# Side-chain substitutions in a minibinder against a Verrucomicrobiota 3D domain-containing protein

The target is a 3D domain-containing protein from Verrucomicrobiota.

Target sequence: MNARKHLPTALSFLCAMGLACASASGEARTRFDGIRTTAYTYGADQNGSGNETRNALGKPLKTGKLQSAAADWSQWPVGTHFRVVETGQEYIVDDTGSALVGTNTIDLFKSSTQAMNRWGVRHVTIEIIEWGSPEKSLDILRDRTRVKHNREMVQKLEKVLAT

Starting minibinder: MKLSEEELDRLVRRSYELSKGQFSEEEIREAILYLYEQGLSRSQIALEFHMLFTHNNRQGIEEMREAYRRRRA

The two are predicted to dock like this:
């Protein structure tokens, strides 16, 4: 696997010019290396939502500059805005699924089966542009605790926030 | 500033416990104060430290400390 030649040559030079890769106003953006990612798309491709075109909030899956992502909300709360460093694509966590809860996998929405298959399974670096809301995640999940994996996310979030 | 000294001390202690000796309480306090100055809520700070330690991201914490110290120098 040698896709690293697609990294922009300006990555390191932008950081040197722009105050050492800080986001706006000198903020250091947190990165997490080695994040396992998969991809999903519309329809019966088993995105786990039950509604092939909507995210876990009941809103349309996002395409374009900012794309939907599904994750364990106890790790990546709803609204978490991140960038995959290797591609530059930005995502927002607005979805979830039983297969993701308790794993380290983020599932990236792709608008076509072809794009989904091209992505496959990749371990990437993500950069947090803005953390989502643990409180909003709890508010949504607490109405859905009949489902075991939602209860599990609630329990984990409550433990983290008790800190 | 909405974060009381008691809340800060408690957050520092709990984040220090999560670090399992990787950082001192002072180092963690500096990183927490950095995030607070950036506008993160207490819950977002707690989550970020949880994720940093579960992913063993020492560099992220050190960058926050350096940013905090530079702003106060």
């Amino acid at each position: 696997m040698n896709a690293r030649k697609h990294l922009p040559t300006a990555l390191s030079f932008l950081c040197a010019m722009g105050l050492a890769c800080a986001s706006a106003s000198g903020e250091a953006r947190t990165r997490f290396d080695g994040i396992r990612t998969t991809a999903y798309t519309y329809g019966a491709d088993q995105n786990g939502s039950g509604n092939e075109t909507r995210n876990a909030l009941g809103k349309p899956l996002k395409t374009g500059k900012l794309q939907s992502a599904a994750a364990d909300w106890s790790q990546w709360p709803v609204g978490t805005h991140f960038r995959v460093v290797e591609t530059g694509q930005e995502y927002i966590v607005d979805d979830t699924g039983s297969a993701l809860v308790g794993t380290n996998t983020i599932d990236l929405f792709k608008s076509s089966t072809q794009a989904m298959n091209r992505w496959g399974v990749r371990h990437v670096t993500i950069e947090i542009i803005e953390w989502g809301s643990p409180e909003k995640s709890l508010d949504i999940l607490r109405d859905r605790t009949r489902v075991k994996h939602n209860r599990e996310m609630v329990q984990k979030l409550e433990k983290v926030l008790a800190t | 500033m909405k974060l009381s000294e008691e809340e800060l001390d408690r957050l520092v202690r709990r984040s220090y416990e999560l670090s399992k000796g990787q950082f001192s309480e002072e180092e963690i306090r500096e990183a927490i104060l950095y995030l607070y100055e950036q506008g993160l809520s207490r819950s977002q700070i707690a989550l970020e430290f949880h994720m940093l330690f579960t992913h063993n991201n020492r560099q992220g914490i050190e960058e926050m400390r350096e940013a905090y110290r530079r702003r106060r120098a």

All structures and binding changes here are a computational model's predictions, not experimental observations.

## S15A/R71Y

Compared with the starting design, the S15A/R71Y candidate shows a large predicted loss of affinity. Binder S15, in helix 1, only grazes target T163, and R71, in helix 4, has no stable target contact. The model cannot place the variant reliably, and those sparse contacts don't explain why.

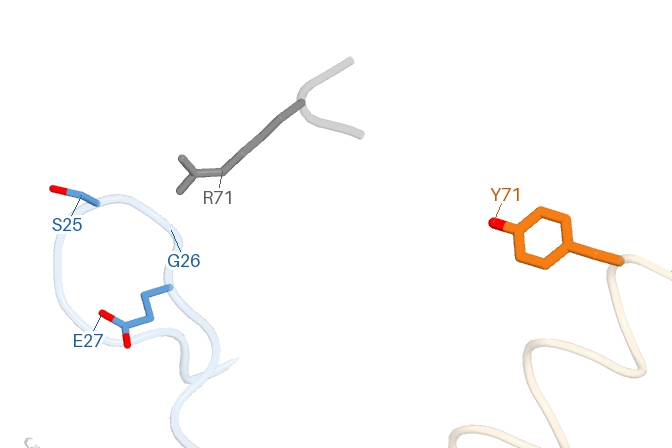
R71Y overlaid on the earlier pose near target S25, G26 and E27, with the old side chain gray, the new one orange and target residues blue. Each close-up shows one of several predicted models, with close polar atoms joined by dashes; the text follows the consensus of the predictions, so the two can differ.

## S43N/H50V

S43N/H50V yields a binder predicted to grip far less firmly than the starting design. Both positions are in helix 3, where S43 rests on target P134 and hydrogen-bonds to E135, while H50 lies against target V160. No dependable binding mode emerges. The larger asparagine may crowd its site, or valine may be too short to replace histidine.

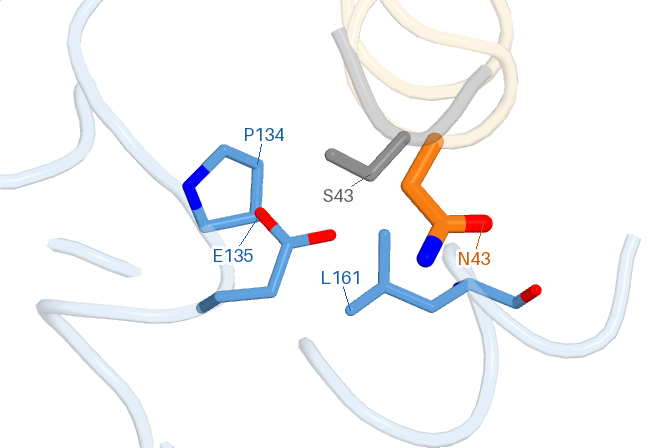
S43N overlaid on the earlier pose, with target P134, E135 and L161.

## S4T/E48A

The S4T/E48A variant is predicted to bind better than the starting design. Binder position 4, in a loop, stays off the target. In helix 3, E48 hydrogen-bonds to target T30 and W131, whereas alanine keeps only the packing against W131. Binder L40 gains contact with that tryptophan as L47 and M51 lose it, and S43 reaches target L161.

Burying a carboxylate may cost more than its hydrogen bonds repay, though neither substitution is tested alone. Both carry forward in the best design so far.

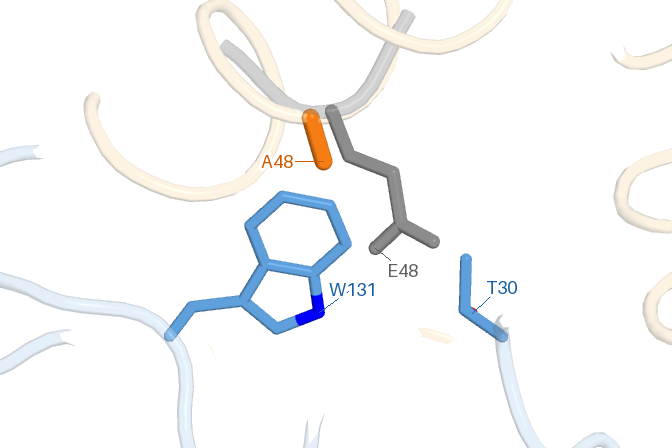
E48A with target T30 and W131.

## R14T/Q44F

R14T/Q44F is expected to make the binder far less potent than the best design so far. Binder R14, in helix 1, touches target T163, and Q44, in helix 3, hydrogen-bonds to the backbone of target W131 and G132. The variant has no reliable placement. Phenylalanine cannot make those bonds, and threonine has much less reach than arginine, so either could contribute.

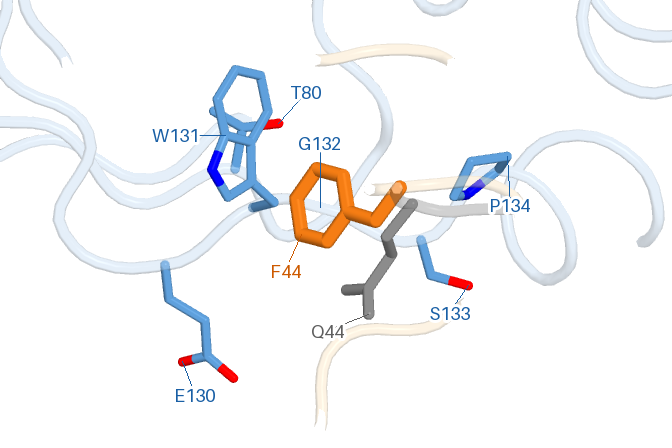
Q44F overlaid on the earlier pose, with target W131, G132 and their neighbors.

## L52I/M64A

The model says L52I/M64A greatly weakens the interface. At binder position 52, in helix 3, isoleucine keeps leucine's contact with target F32 and adds L19 and T30. In helix 4, alanine loses M64's contact with target T30. The binder shifts, picking up target F13 but losing the hydrogen bond from its N57 to the target R31 backbone. The new contacts apparently don't make up for the old fit.

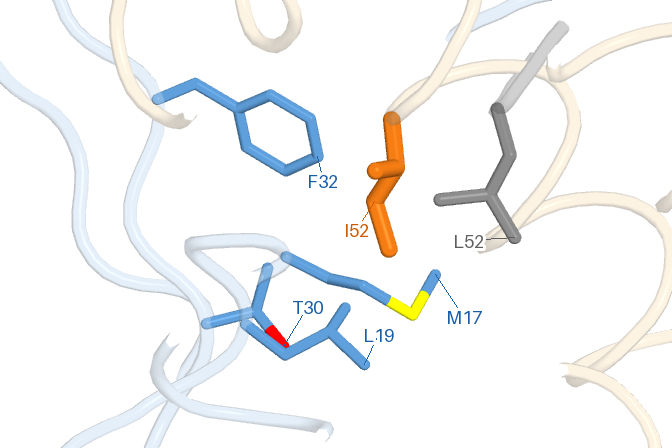
L52I with target M17, L19, T30 and F32.

## R14Y/Y34F

Against the best design so far, R14Y/Y34F shows a large computed drop in affinity. Binder Y14 still touches target T163. In helix 2, Y34 lies against target A28 and hydrogen-bonds to its backbone, while phenylalanine only brushes target L14 and A28. The pose moves, separating binder L47 from target P134 and H50 from V160. The missing hydroxyl is a plausible cause, but it isn't isolated.

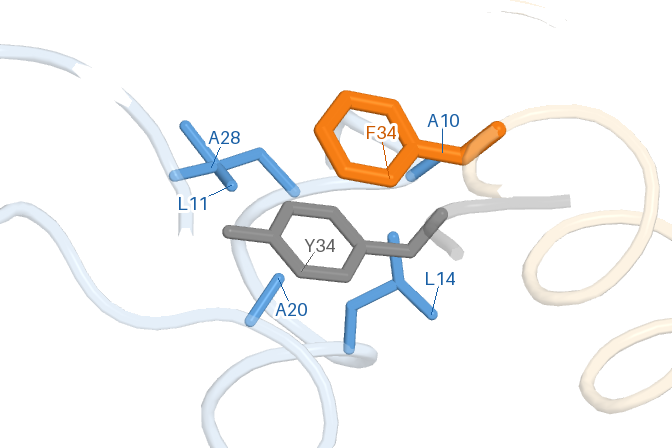
Y34F near target L14 and A28, with the old binder overlaid on the new pose.

## H50V/M51D

H50V/M51D gives a much looser predicted grip, and the model cannot settle on a complex. Binder H50 normally meets target V160, and M51 nestles among target F32, Q75 and W76. Aspartate would put a charge against aromatic rings, which is usually costly. H50V also appears in the S43N/H50V candidate, so valine is a suspect too.

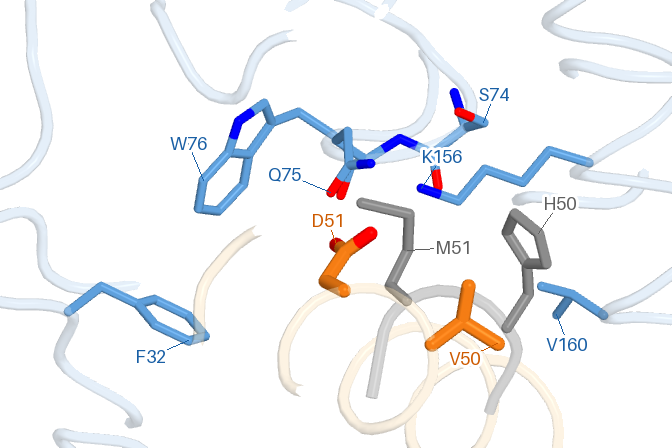
M51D and H50V with target F32, Q75, W76 and V160.

## R14K/M64F

The model judges R14K/M64F a better binder than the best design so far. Where binder R14 simply touches target T163, lysine hydrogen-bonds to the backbone of target K159, V160 and A162. An ammonium group suits the carbonyls exposed at the end of a helix.

Binder F64 extends methionine's contact with target T30 across A28 and R29. In the nearby binder loop, N57 gains a hydrogen bond to target T30 and contact with F32. Either substitution could drive the gain, and both join S4T/E48A in the best design so far.

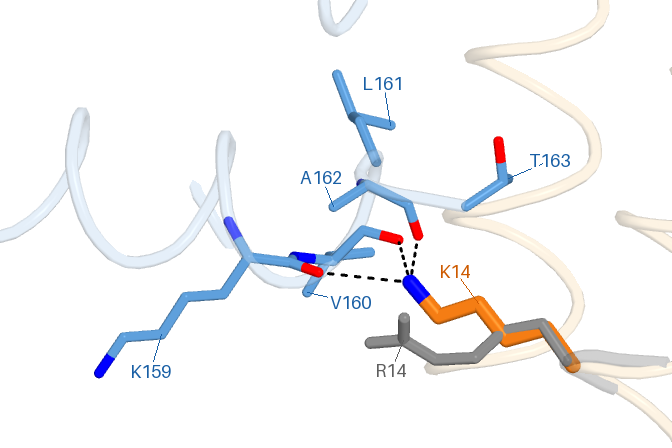
R14K with target K159, V160, A162 and T163.

## S43G/M51Q

S43G/M51Q should leave the binder about as potent as the best design so far, according to the model. Binder G43 trades serine's packing against target P134, E135 and L161 for a hydrogen bond from its backbone to E135. Q51 keeps methionine's contacts with target F32, Q75 and W76 and bonds to the Q75 backbone, suggesting that a long, neutral side chain fits here. Binder K14 loses its backbone bonds, however, so gains and losses may cancel. Neither substitution is kept.

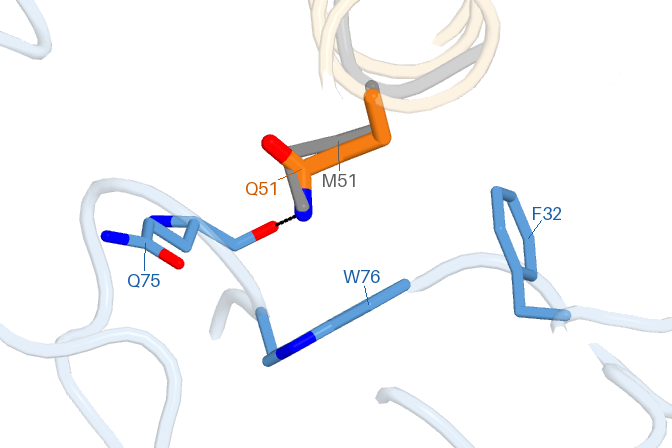
M51Q with target F32, Q75 and W76.

## L47I/R65Y

The model says L47I/R65Y weakens the interface considerably. Binder L47, in helix 3, sits among target P77, P134 and V160; isoleucine keeps these and adds W131. Position 65, in helix 4, has no lasting target contact either way. The pose shifts, and binder N57 and F64 both lose their interactions with target T30. Isoleucine's branching near the backbone may change how the helix seats, though R65Y could act indirectly.

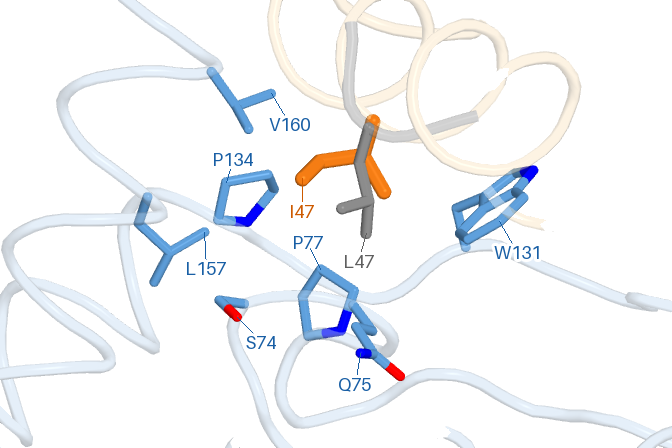
L47I with target P77, W131, P134 and V160, the old binder overlaid on the new pose.

## K14W/Q44V

Relative to the best design so far, K14W/Q44V shows a steep loss of predicted affinity. Binder W14 leans on target T163 without lysine's backbone bonds. V44 touches target W131 and P134 but cannot reproduce glutamine's bonds to the W131 and G132 backbone. The binder moves, making new contacts with target F13 and L14. Greasy contact seems a poor replacement for these polar anchors.

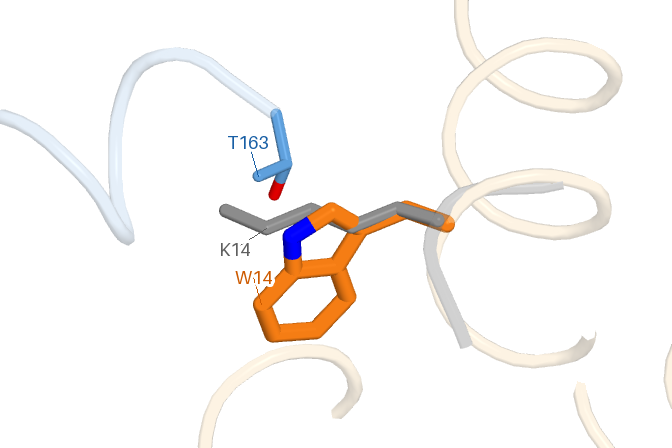
K14W with target T163, the old binder overlaid on the new pose.

## S43G/G60T

S43G/G60T yields a binder predicted to grip about as firmly as the best design so far. This time binder G43 only skims target P134, E135 and L161. In helix 4, T60 makes fuller contact with target T30 than glycine does, but binder N57 loses its bond to T30 and its contact with F32. Position 43 again appears to tolerate losing its side chain. The pair isn't carried forward.

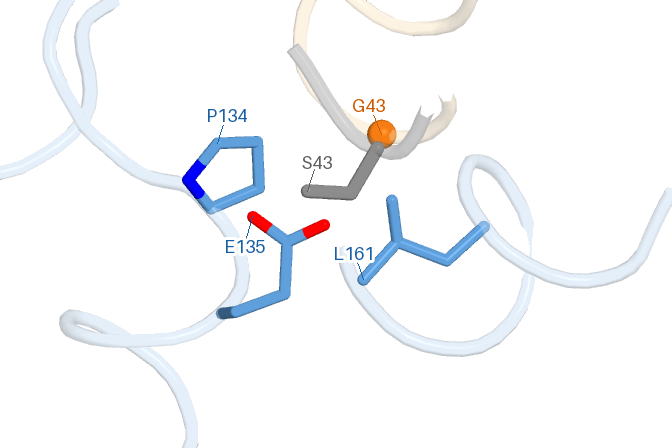
S43G with target P134, E135 and L161.

## L47E/A48Y

The L47E/A48Y variant is judged far worse in computed binding, with no trustworthy docked arrangement. Glutamate would bring a charge into binder L47's nonpolar site among target P77, P134 and V160. Tyrosine would add a large ring where binder A48 meets target W131. Either is a plausible obstacle.

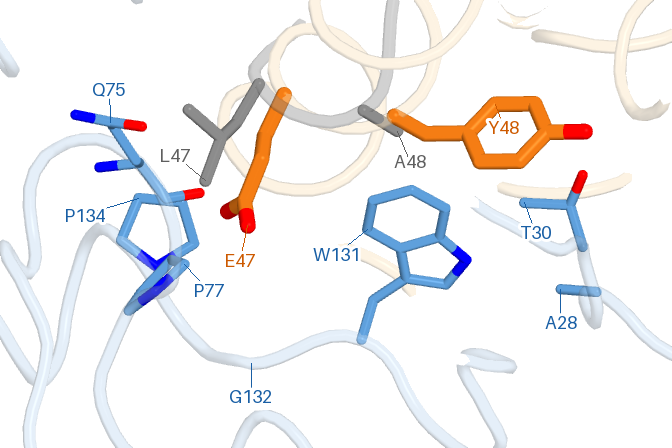
L47E and A48Y overlaid on the earlier pose, with target P77, W131 and P134.

## R10L/N57E

R10L/N57E is expected to cut binding potency sharply. In helix 1, binder L10 touches target T163 just as arginine does. Binder N57 hydrogen-bonds to target T30 and the R31 backbone and rests against F32, whereas glutamate holds none of these, and the binder adopts a different pose. Glutamate is longer and cannot donate hydrogen bonds when charged, which may explain the change.

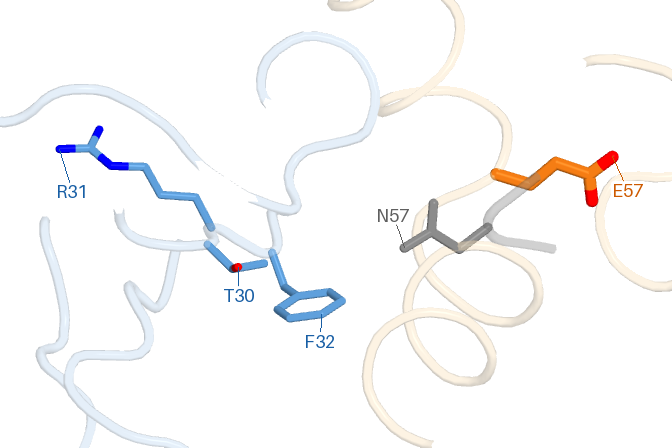
N57E with target T30, R31 and F32.

## R10N/Q44T

The model says R10N/Q44T weakens the interface. Binder N10 keeps contact with target T163 and adds a bond to its backbone. T44 touches target W131 and P134 but loses glutamine's backbone bonds, and binder N57 and F64 let go of target T30. Threonine is polar but probably too short. Like phenylalanine and valine, it lacks glutamine's long reach and amide tip.

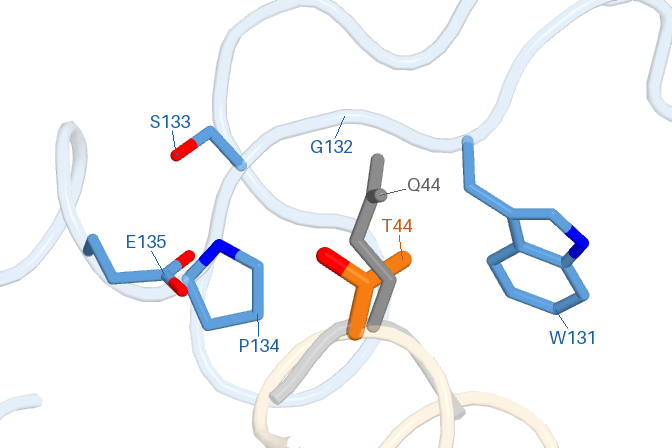
Q44T with target W131, G132 and P134.

## L35I/L47V

Compared with the best design so far, L35I/L47V shows reduced predicted affinity. In helix 2, binder I35 loses leucine's contact with target A28. V47 keeps target P77 and P134 but no longer reaches V160, and binder N57 and F64 again lose target T30. Together with L47I and L47E, this suggests that position 47 needs leucine's shape as well as its hydrophobicity, though each comes with a second substitution.

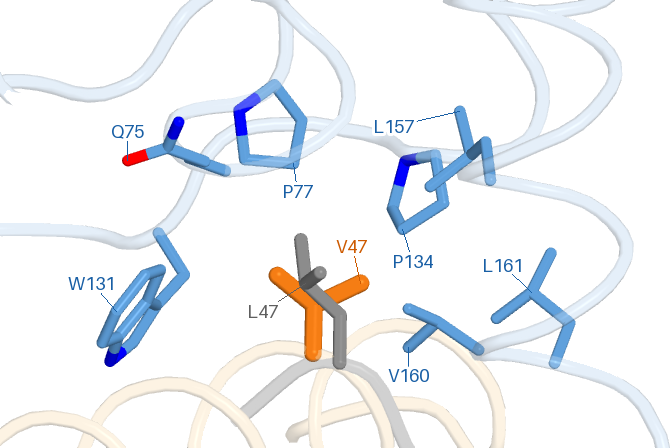
L47V with target P77, P134 and V160.

## R10P/H50L

R10P/H50L yields a far weaker modelled grip. Binder P10 and L50 retain only glancing contact with their respective target partners, T163 and V160. The pose shifts, and binder K14 loses its bonds to the target backbone. Proline may distort helix 1, while leucine, like valine, may be a poor stand-in for histidine's flat ring.

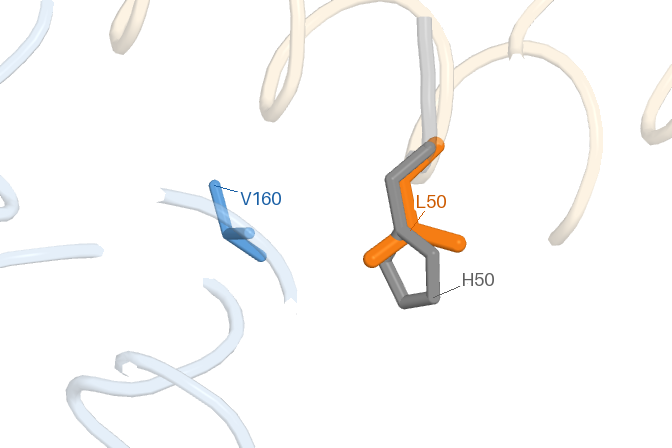
H50L with target V160.

## A48G/L52I

The A48G/L52I variant is predicted to bind far worse, and its position on the target is uncertain. Glycine removes the binder methyl group that meets target W131, while isoleucine reshapes the side chain facing target F32. Both residues favor helices less than those they replace, so helix 3 may suffer too.

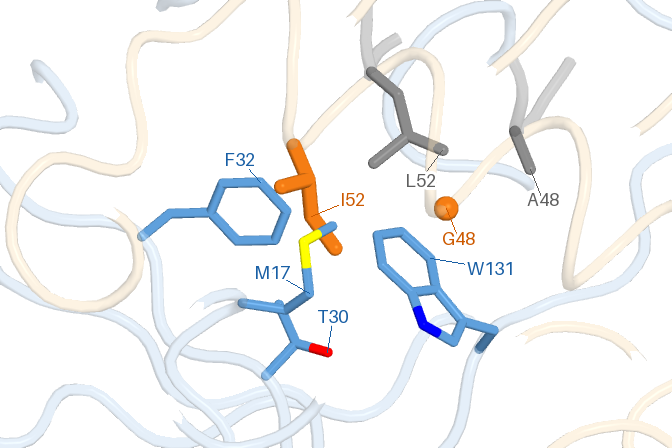
L52I and A48G with target T30, F32 and W131.

## Q38N/S43D

Q38N/S43D is expected to make the binder less potent than the best design so far. In helix 2, the shorter N38 loses glutamine's contacts with target E27 and A28. Binder D43 still touches target P134, E135 and L161, but places its negative charge beside that of E135. The pose shifts, and binder N57 loses its bonds to target T30 and R31. Repulsion and lost reach may both contribute.

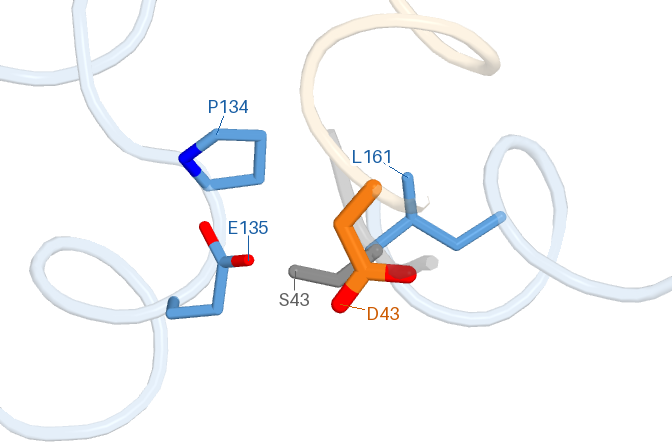
S43D with target P134, E135 and L161.

## The overall best design

The best design carries S4T/R14K/E48A/M64F. It is predicted to bind far better than the starting design, and its interface is modelled with confidence.

Final sequence: MKLTEEELDRLVRKSYELSKGQFSEEEIREAILYLYEQGLSRSQIALAFHMLFTHNNRQGIEEFREAYRRRRA

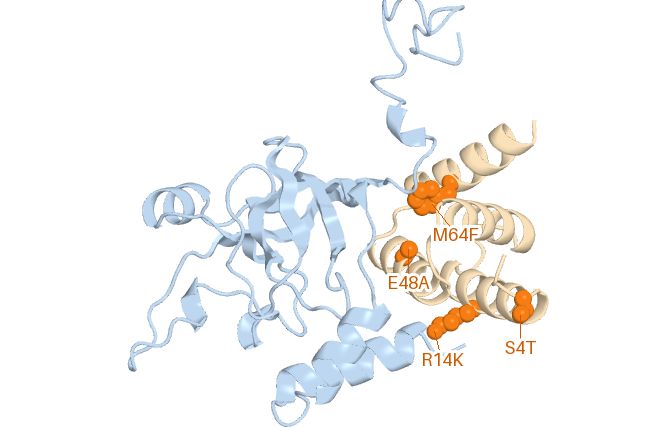
The final complex, with the target pale blue, the binder pale orange and the side chains that differ from the start as orange spheres.

## What the predictions favor against this target

Every candidate pairs two substitutions, so preferences at single positions are inferences.

Binder helix 3 carries the center of the interface. The predictions favor leucine at 47 for target P77, P134 and V160, alanine at 48 beside W131, and histidine at 50 against V160. Target F32 is covered by binder L52, H55 and a long, neutral residue at 51, either methionine or possibly glutamine. Position 43 does best small and uncharged, as serine or glycine.

Around that center, the model favors side chains that reach the target's backbone: binder K14 to target K159, V160 and A162; Q44 to W131 and G132; N57 to R31; and Y34, in the final complex, to G26 and E27. Binder L35, Q38 and F64 supply packing along the target's E27–T30 stretch.

The predictions argue against acidic residues at binder positions 43, 47, 48, 51 and 57, against isoleucine or valine replacing the interface leucines, and against trading backbone hydrogen bonds for hydrophobic bulk. Extra contacts alone are a poor guide, since several candidates gain some while shifting the pose and losing predicted affinity.